Antibody variants against a RelE/StbE family toxin

The target was a RelE/StbE family addiction module toxin from Bacillota, or possibly one domain of it, with this sequence: MAKYQVVFASSFEKEFSRLDNGVQKQILKWIGKHLVNVDFPTAPGKTLKGDLRDYVRFRVGDYRIISLVDENLFVITNIHVGHQRDSYK

The site combined an N-terminal strand with the helical segments that follow it, offering a hydrophobic patch bordered by charged and polar side chains. The starting binder was an antibody Fv with these chains: VH: QVQLVQSGAEVKKPGASVKVSCKASGYTFTLELLHWVRQAPGQGLEWMGYIFLRSGVTKYNEKFKGKATMTSDTSASTAYMELSSLRSDDTAVYYCARTGLFELAIEYWGQGTTVTVSS VL: DIVMTQSPSTLSASVGDRVTITCKASQSISDDLAWYQQKPGKAPKLLISDADSLESGVPSRFSGSGSGTEFTLTISSLQPDDFATYFCQQDYSLPFTFGQGTKLEIK

Predicted structure:
């Protein structure tokens, strides 16, 4: 079992920067706990379909994190809101 | 280990500008949320803003919009902060600082760059 | 902006004393509070994150508590190395804000 290096794409950084700090903290804590230094970082996720089948989606509260495994890299590519709760922050 | 090394002290006249650099080393190719924090002589700490080193995306404390401009050079692993139209009350130590790999808490601090503005 | 207010501003104490520093937020910040130690001419050092999470390498005599609007930093048995200025900081919302600092001096 190889450990992956977690990296963040520029698309993630742009999307992440628009989130409230509380949401940012929640997401980073979740990533650090569930995706870093684990044998199977894709295990808690759901593989996407069709042309996106190399991508794995994770649910973190009201948000979804999109990722891609590329050799020894676990690339976090996007984050999407599931609904509008973050508008009150 | 992660290290942040800042450019040296600067003495400037009012109206000038200054560009402080902050070079990150030690590793990594992960999310880096690099903050700028200032401390006027004998004063507390004041958050100026942050920048994502890789993408250059920024957030500013509204107080420093128009005064500070943060940029990055990913190929050099270096962040920059330019202060424009300097006044004497811009005299401070300016720190760059970074969170740990996956946390918001600011764990790694540069040594600080003293900027002195006097006539 | 969230105002962080520390008390006391200055605290005189002796080696071996139990010391408590308080930080109040102008609104609820959940547990999104950090504590820093700063010595003269040095950058701040992170001691505690998330109100009560001790950072790696920080002596266990340091502890944090609180949530919402009121937080404390406690040093259970003061050592010579602990004489410094302490800052709290909220990371609940932008702009991040720091308390004005508490200077801990030798008595």
């Amino acid at each position: 079992m190889a450990k992956y290096q977690v990296v963040f794409a520029s698309s993630f950084e742009k999307e992440f920067s628009r989130l409230d700090n509380g949401v940012q903290k929640q997401i980073l804590k979740w990533i650090g706990k569930h995706l870093v230094n684990v044998d199977f970082p894709t295990a808690p996720g759901k593989t996407l379909k069709g042309d996106l089948r190399d991508y794995v989606r994770f649910r973190v509260g009201d948000y979804r994190i999109i990722s891609l495994v590329d050799e020894n890299l676990f690339v976090i590519t996007n984050i999407h809101v599931g609904h509008q709760r973050d508008s009150y922050k | 280990q992660v290290q942040l090394v800042q450019s040296g002290a600067e003495v400037k006249k009012p109206g000038a500008s200054v560009k402080v650099s902050c070079k990150a080393s030690g590793y990594t190719f992960t999310l880096e949320l690099l903050h700028w924090v200032r401390q006027a002589p004998g004063q507390g700490l004041e958050w100026m803003g942050y920048i994502f080193l890789r993408s250059g995306v920024t957030k500013y404390n509204e107080k420093f919009k128009g005064k500070a401009t943060m940029t990055s050079d990913t190929s050099a692993s270096t962040a920059y902060m330019e202060l424009s139209s300097l006044r004497s009350d811009d005299t401070a130590v300016y720190y760059c600082a970074r969170t740990g790999l996956f946390e918001l808490a600011i764990e790694y601090w540069g040594q600080g760059t003293t900027v002195t503005v006097s006539s | 902006d969230i105002v962080m207010t520390q008390s006391p501003s200055t605290l005189s104490a002796s080696v071996g004393d139990r010391v408590t520093i308080t930080c109040k937020a102008s609104q609820s910040i959940s547990d999104d509070l950090a504590w820093y130690q700063q010595k003269p001419g040095k950058a701040p050092k992170l001691l505690i994150s998330d109100a009560d999470s001790l950072e790696s390498g920080v002596p266990s005599r340091f502890s944090g508590s609180g949530s919402g609007t009121e937080f404390t930093l406690t040093i259970s048995s003061l050592q010579p190395d602990d004489f410094a200025t302490y800052f709290c900081q909220q990371d609940y919302s932008l702009p991040f804000t720091f308390g004005q600092g508490t200077k801990l001096e030798i008595k």

All structures, and every gain, loss or lack of change described here, were computed rather than measured. Numbering is sequential along each chain and follows no antibody scheme. Binder residues are labelled heavy-chain or light-chain, and the partners they contact belong to the target.

At the start, heavy-chain L31, F102 and L104 covered the patch around target F8 and L28. The second heavy-chain loop lay against target E13, while light-chain D32, D50 and D91 formed salt bridges with target K25. Each variant was made from the best design so far, the incumbent, and compared with it.

The first variant changed heavy-chain R to N at position 54, where the arginine had hydrogen-bonded to the backbone of target F8. It ranked higher and became the incumbent. The asparagine rested against target E13 and hydrogen-bonded to it. A compact polar group may have fitted here more easily than a long, flexible arginine.

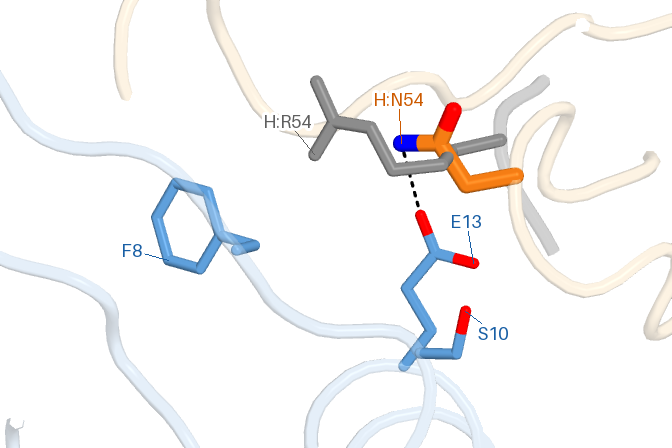
Heavy-chain R to N at position 54 beside target F8, S10 and E13, with the old side chain gray, the new one orange and target residues blue. These views use one predicted model apiece and draw its polar contacts as dashes; only those that persist from model to model count as bonds in the text.

Heavy-chain F to Y at position 52 was paired with N to H at position 54. The phenylalanine had lain against target E13, F16 and S17, and the asparagine had bonded to E13. Predicted binding was greatly reduced, and neither mutation was kept. The binder could not be placed reliably. Enlarging two nearby residues may have crowded target E13, but their effects could not be separated.

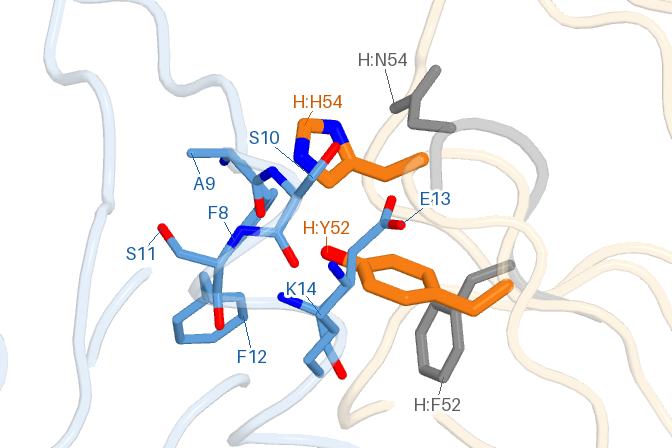
Heavy-chain F to Y at position 52 and N to H at position 54, laid onto the earlier pose beside target F8 through K14.

Another variant combined heavy-chain N to R at position 54, replacing the asparagine at target E13, with I to L at position 106, which had no consistent target contact. It ranked far lower and was dropped. Its pose was uncertain. Since the starting design had accommodated this arginine, the leucine may have contributed, perhaps by disturbing the third heavy-chain loop.

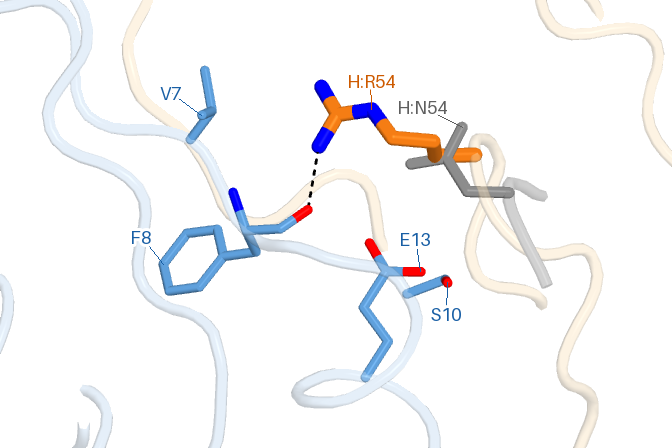
Heavy-chain N to R at position 54 with target V7, F8, S10 and E13.

Heavy-chain F to M at position 102 replaced a ring nestled among target V6, F8, I31, G32 and V36. Predicted binding was essentially unchanged, so the phenylalanine stayed. Methionine reached the same residues and also target L28, suggesting that a flexible hydrophobic side chain could cover this patch about as well as an aromatic one.

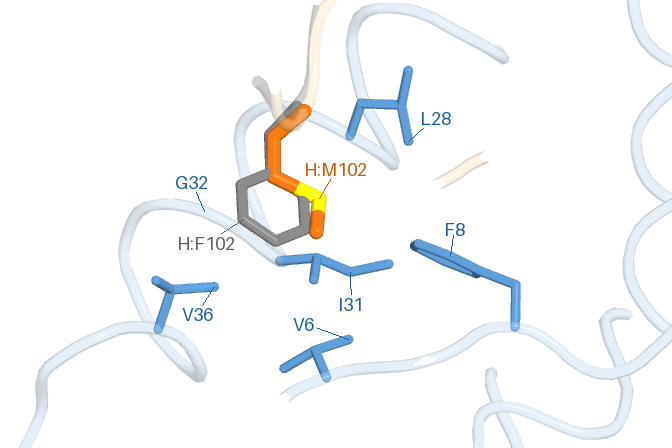
Heavy-chain F to M at position 102 among target V6, F8, L28, I31, G32 and V36.

Next came heavy-chain L to P at position 31 with E to Q at position 32. The leucine had contacted target F8, F16 and L28, while the glutamate only grazed E13. The pair was predicted to weaken binding and was set aside. No dependable pose emerged. Proline may have shortened the hydrophobic reach and constrained the loop, though the lost charge could also have mattered.

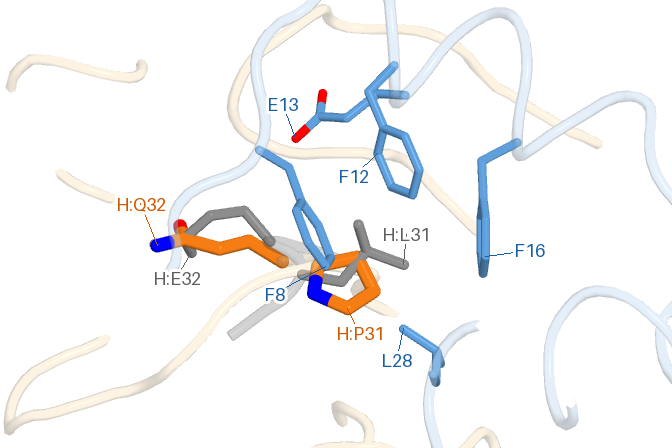
Heavy-chain L to P at position 31 and E to Q at position 32 near target F8, E13, F16 and L28.

Heavy-chain F to L at position 29 was tried with F to M at position 102. The former ring had lain along target Q5, V6 and V7, and the latter on the hydrophobic patch. This variant ranked far below the incumbent, which stayed. Its contacts could not be established. Because the methionine alone had been neutral, the likelier cause was the leucine or the combination.

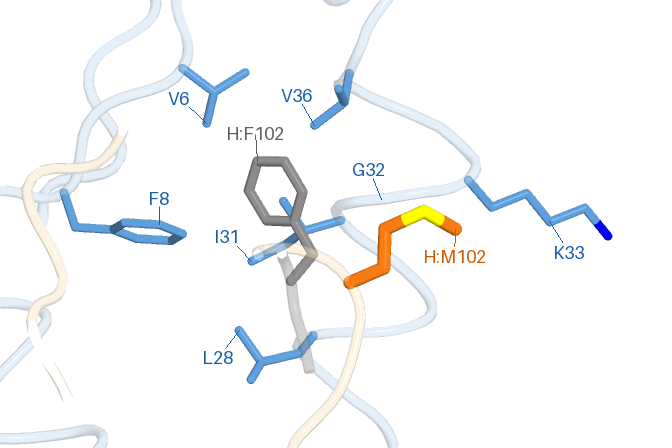
Heavy-chain F to M at position 102 with target V6, F8, L28, I31 and V36.

Two tyrosines were introduced through heavy-chain F to Y at position 29 and L to Y at position 31. The old residues had touched target Q5 through V7 and target F8, F16 and L28, respectively. The mutations were expected to reduce affinity sharply and were discarded. The model gave no reliable placement. One possibility was that a bulky, hydroxyl-bearing ring fitted poorly into the leucine's nonpolar space.

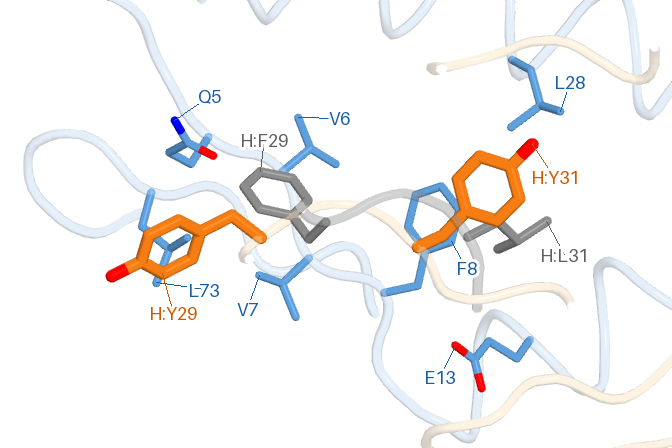
Heavy-chain F to Y at position 29 and L to Y at position 31 near target Q5 through F8, E13 and L28.

Heavy-chain L to I at position 31 changed only the branching of the residue facing target F8, F16 and L28. It ranked lower, and leucine was retained. Isoleucine still met both phenylalanines but lost L28. With hydrophobicity nearly the same, the likely difference was shape: leucine branches farther from the backbone and could span all three partners.

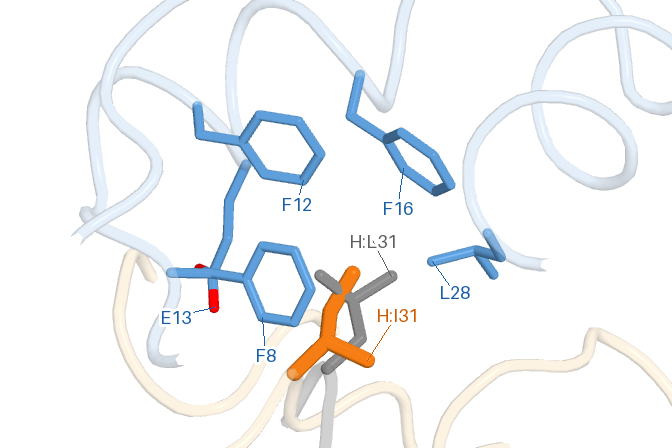
Heavy-chain L to I at position 31 with target F8, F16 and L28.

Heavy-chain Y to W at position 50 enlarged a residue that only brushed target S17 and Q24 in the incumbent. The variant ranked about the same and was not adopted. Tryptophan made marginal contact with Q24, and heavy-chain F29 lost its contact with target V7. The larger ring apparently found little additional surface to cover.

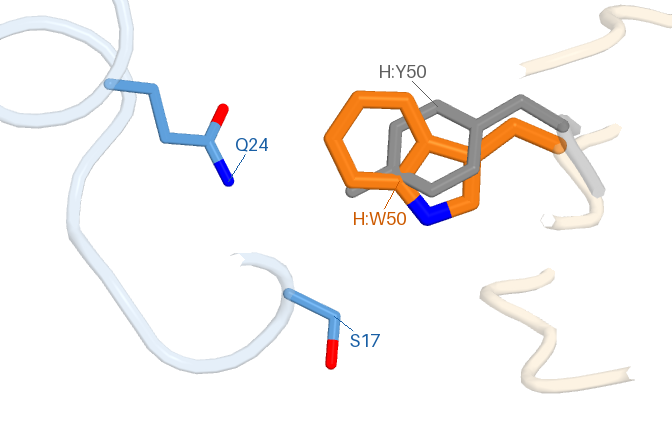
Heavy-chain Y to W at position 50 beside target S17 and Q24.

Heavy-chain E to T at position 103 came together with light-chain F to Y at position 96. The glutamate had skimmed target L28, and the phenylalanine had rested on N21. Predicted binding was improved, and both mutations entered the incumbent. Threonine remained at the fringe of L28, while tyrosine kept the contact with N21 and added a hydrogen bond to it. Pairing a hydroxyl with that asparagine was a plausible benefit, but so was removing a charge near the hydrophobic patch, and neither was tested alone.

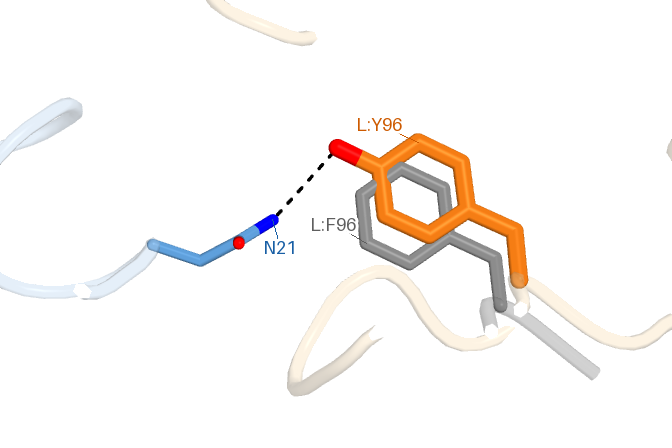
Light-chain F to Y at position 96 beside target N21.

Heavy-chain Y to A at position 50 removed the ring that lightly touched target S17 and Q24. Predicted binding was about unchanged, and tyrosine remained. Alanine had no persistent contact, while heavy-chain K59 gained a hydrogen bond to the backbone of target S17. With both larger and smaller replacements tolerated, this position probably contributed little.

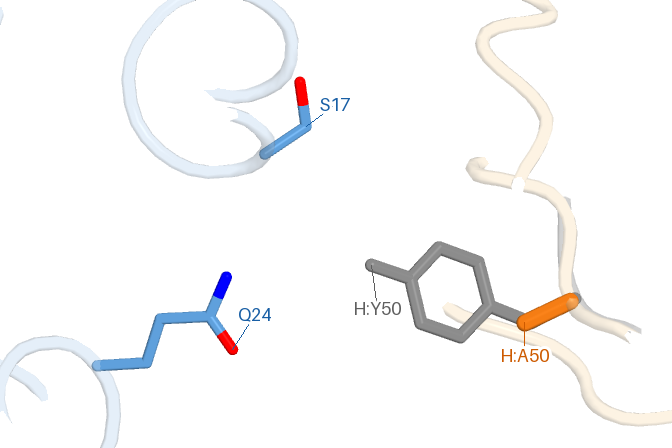
Heavy-chain Y to A at position 50 beside target S17 and Q24.

Heavy-chain N to T at position 54 exchanged the amide bonded to target E13 for a shorter, hydroxyl-bearing side chain. It ranked roughly level with the incumbent, which was kept. Threonine only grazed target S10 and E13, and light-chain D50 gained a salt bridge with target K29. The asparagine's hydrogen bond therefore seemed dispensable, although the new bridge may have compensated for it.

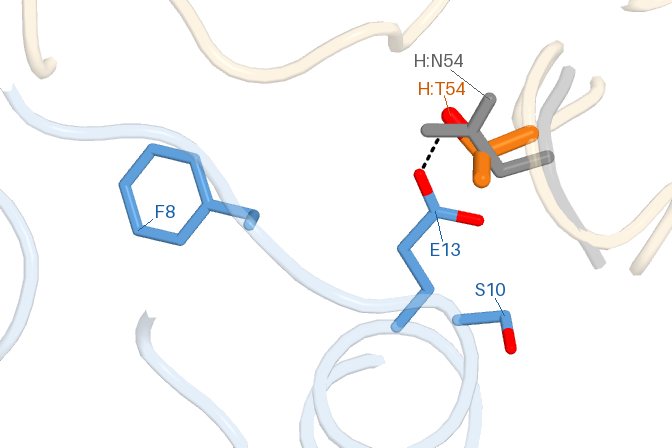
Heavy-chain N to T at position 54 with target F8, S10 and E13.

In the same loop, heavy-chain S to Q at position 55 accompanied V to N at position 57. The serine had fitted against target S10, E13 and K14, bonding to E13 through both backbone and side chain, and the valine had touched K14. The pair was predicted to destabilize the complex severely and was rejected. No trustworthy pose was available. Glutamine may have been too long for the serine's close bonding, or asparagine a poor substitute against the lysine's hydrocarbon stem.

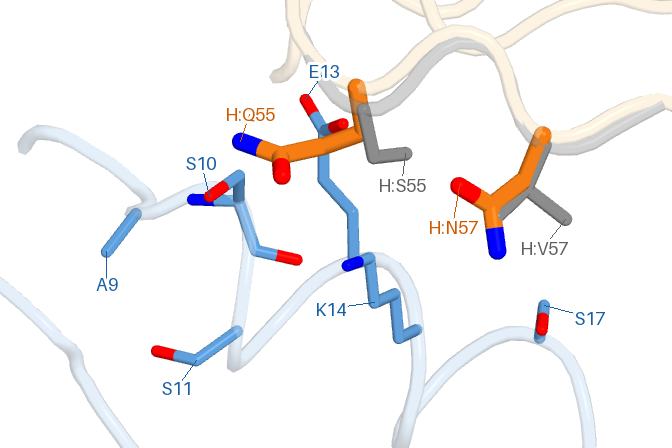
Heavy-chain S to Q at position 55 and V to N at position 57, laid onto the earlier pose near target S10, E13, K14 and S17.

Heavy-chain L to W at position 31 was combined with light-chain D to R at position 91. The leucine had spanned target F8, F16 and L28, while the aspartate had a salt bridge with K25 and a backbone hydrogen bond to N21. The variant ranked much lower and was not carried forward. Its binding geometry was unresolved. Crowding by tryptophan and repulsion between arginine and target K25 were both reasonable explanations.

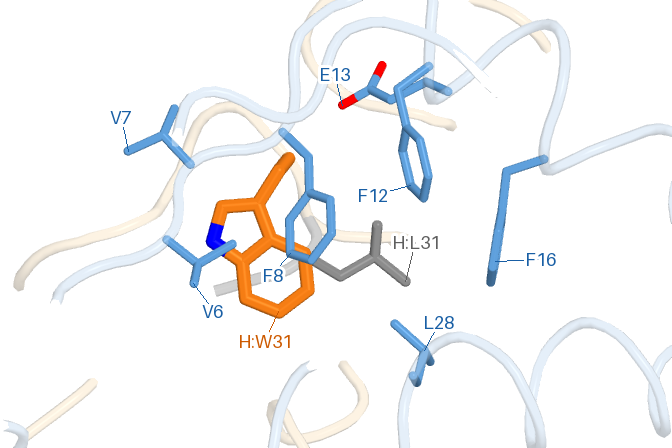
Heavy-chain L to W at position 31, laid onto the earlier pose near target F8, F12, F16 and L28.

Heavy-chain F to Q at position 29 was made alongside T to G at position 30. By then the phenylalanine contacted only target Q5, and the threonine scarcely reached F8. The pair was predicted to strengthen binding greatly and joined the incumbent. Glutamine lay against target Q5 and V6 and hydrogen-bonded to the V6 backbone. Glycine formed a backbone-to-backbone hydrogen bond with V6, and heavy-chain T28 gained a bond to target Q5. Glycine's small size and flexibility may have let the loop approach the strand while glutamine supplied a polar partner, though their separate shares were unknown.

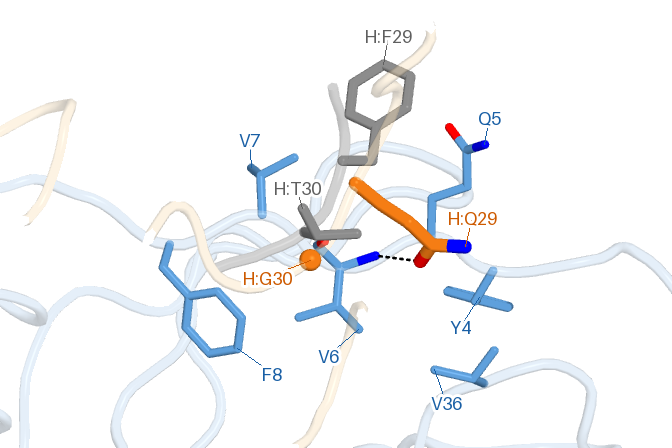
Heavy-chain F to Q at position 29 and T to G at position 30 with target Y4 through F8 and V36.

Heavy-chain T to A at position 103 trimmed a side chain at the edge of target L28. No appreciable change in affinity was expected, and threonine stayed. Alanine touched L28 just as faintly, while heavy-chain K59 lost contact with target S17. The threonine's hydroxyl thus appeared to have no special role.

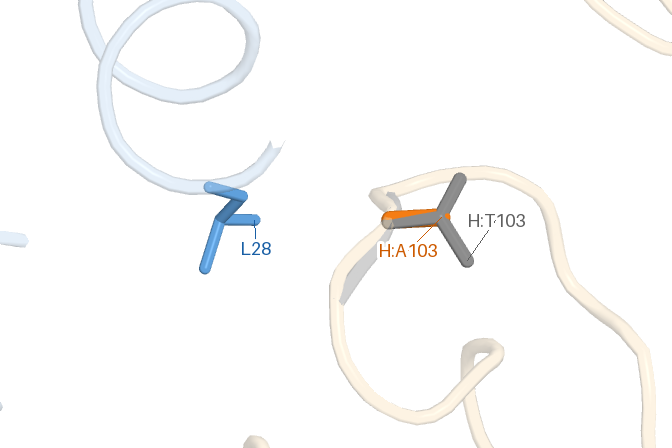
Heavy-chain T to A at position 103 beside target L28.

Heavy-chain F to I at position 52 was paired with light-chain D to E at position 91. The ring had covered target E13, F16 and S17, and the aspartate had engaged N21 and K25. Predicted binding was reduced, leaving the incumbent in place. Glutamate preserved both of the aspartate's interactions, but isoleucine reached only E13. Heavy-chain L31 traded target L28 for E13, and heavy-chain F102 picked up L28. Heavy-chain Q29 also lost its packing against V6, and heavy-chain N54 lost a backbone hydrogen bond to E13. These shifts suggested that losing the ring loosened the fit, although a cost from the longer acid could not be excluded.

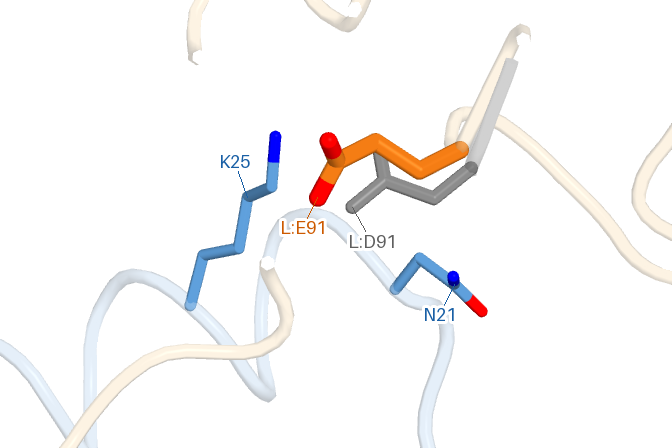
Light-chain D to E at position 91 with target N21 and K25.

The best design overall carried heavy-chain Q29, G30, N54 and T103 together with light-chain Y96. It ranked far higher than the start and had a confidently predicted interface. Its sequence was: VH: QVQLVQSGAEVKKPGASVKVSCKASGYTQGLELLHWVRQAPGQGLEWMGYIFLNSGVTKYNEKFKGKATMTSDTSASTAYMELSSLRSDDTAVYYCARTGLFTLAIEYWGQGTTVTVSS VL: DIVMTQSPSTLSASVGDRVTITCKASQSISDDLAWYQQKPGKAPKLLISDADSLESGVPSRFSGSGSGTEFTLTISSLQPDDFATYFCQQDYSLPYTFGQGTKLEIK

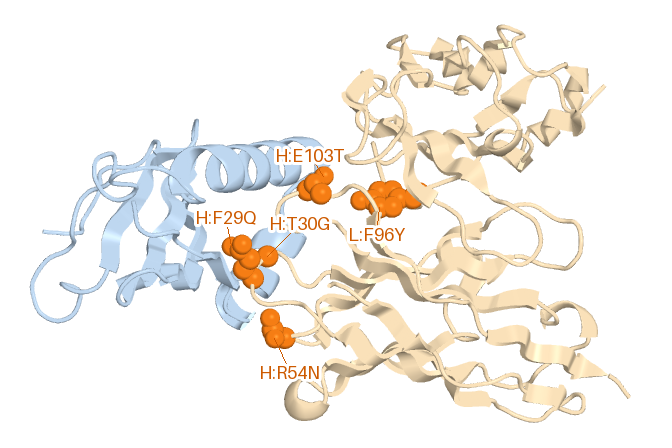
The whole final complex, with the target pale blue, the binder pale orange and the side chains that differ from the start as orange spheres.

The predictions favored a closely fitted hydrophobic center, with heavy-chain L31, F52, F102 and L104 together covering target V6, F8, F16, L28 and I31. Methionine served about equally well at heavy-chain position 102, but every variant that replaced heavy-chain L31 or F52 ranked lower. Only isoleucine at position 31 was tested alone among those replacements.

Around that center, they favored hydrogen-bonding partners: heavy-chain T28, Q29 and G30 along target Q5 and V6, and small polar residues at target E13, namely asparagine or threonine at heavy-chain position 54 and serine at 55. The preferred light chain kept acids at positions 32, 50 and 91 around target K25 and offered tyrosine at 96 to target N21. Heavy-chain position 50 tolerated large and small residues, and heavy-chain position 103 accepted threonine or alanine. On evidence mostly from paired mutations, the changes to avoid were proline or large rings at heavy-chain position 31, added bulk around target E13, leucine at heavy-chain position 29 or 106, and a positive charge facing target K25.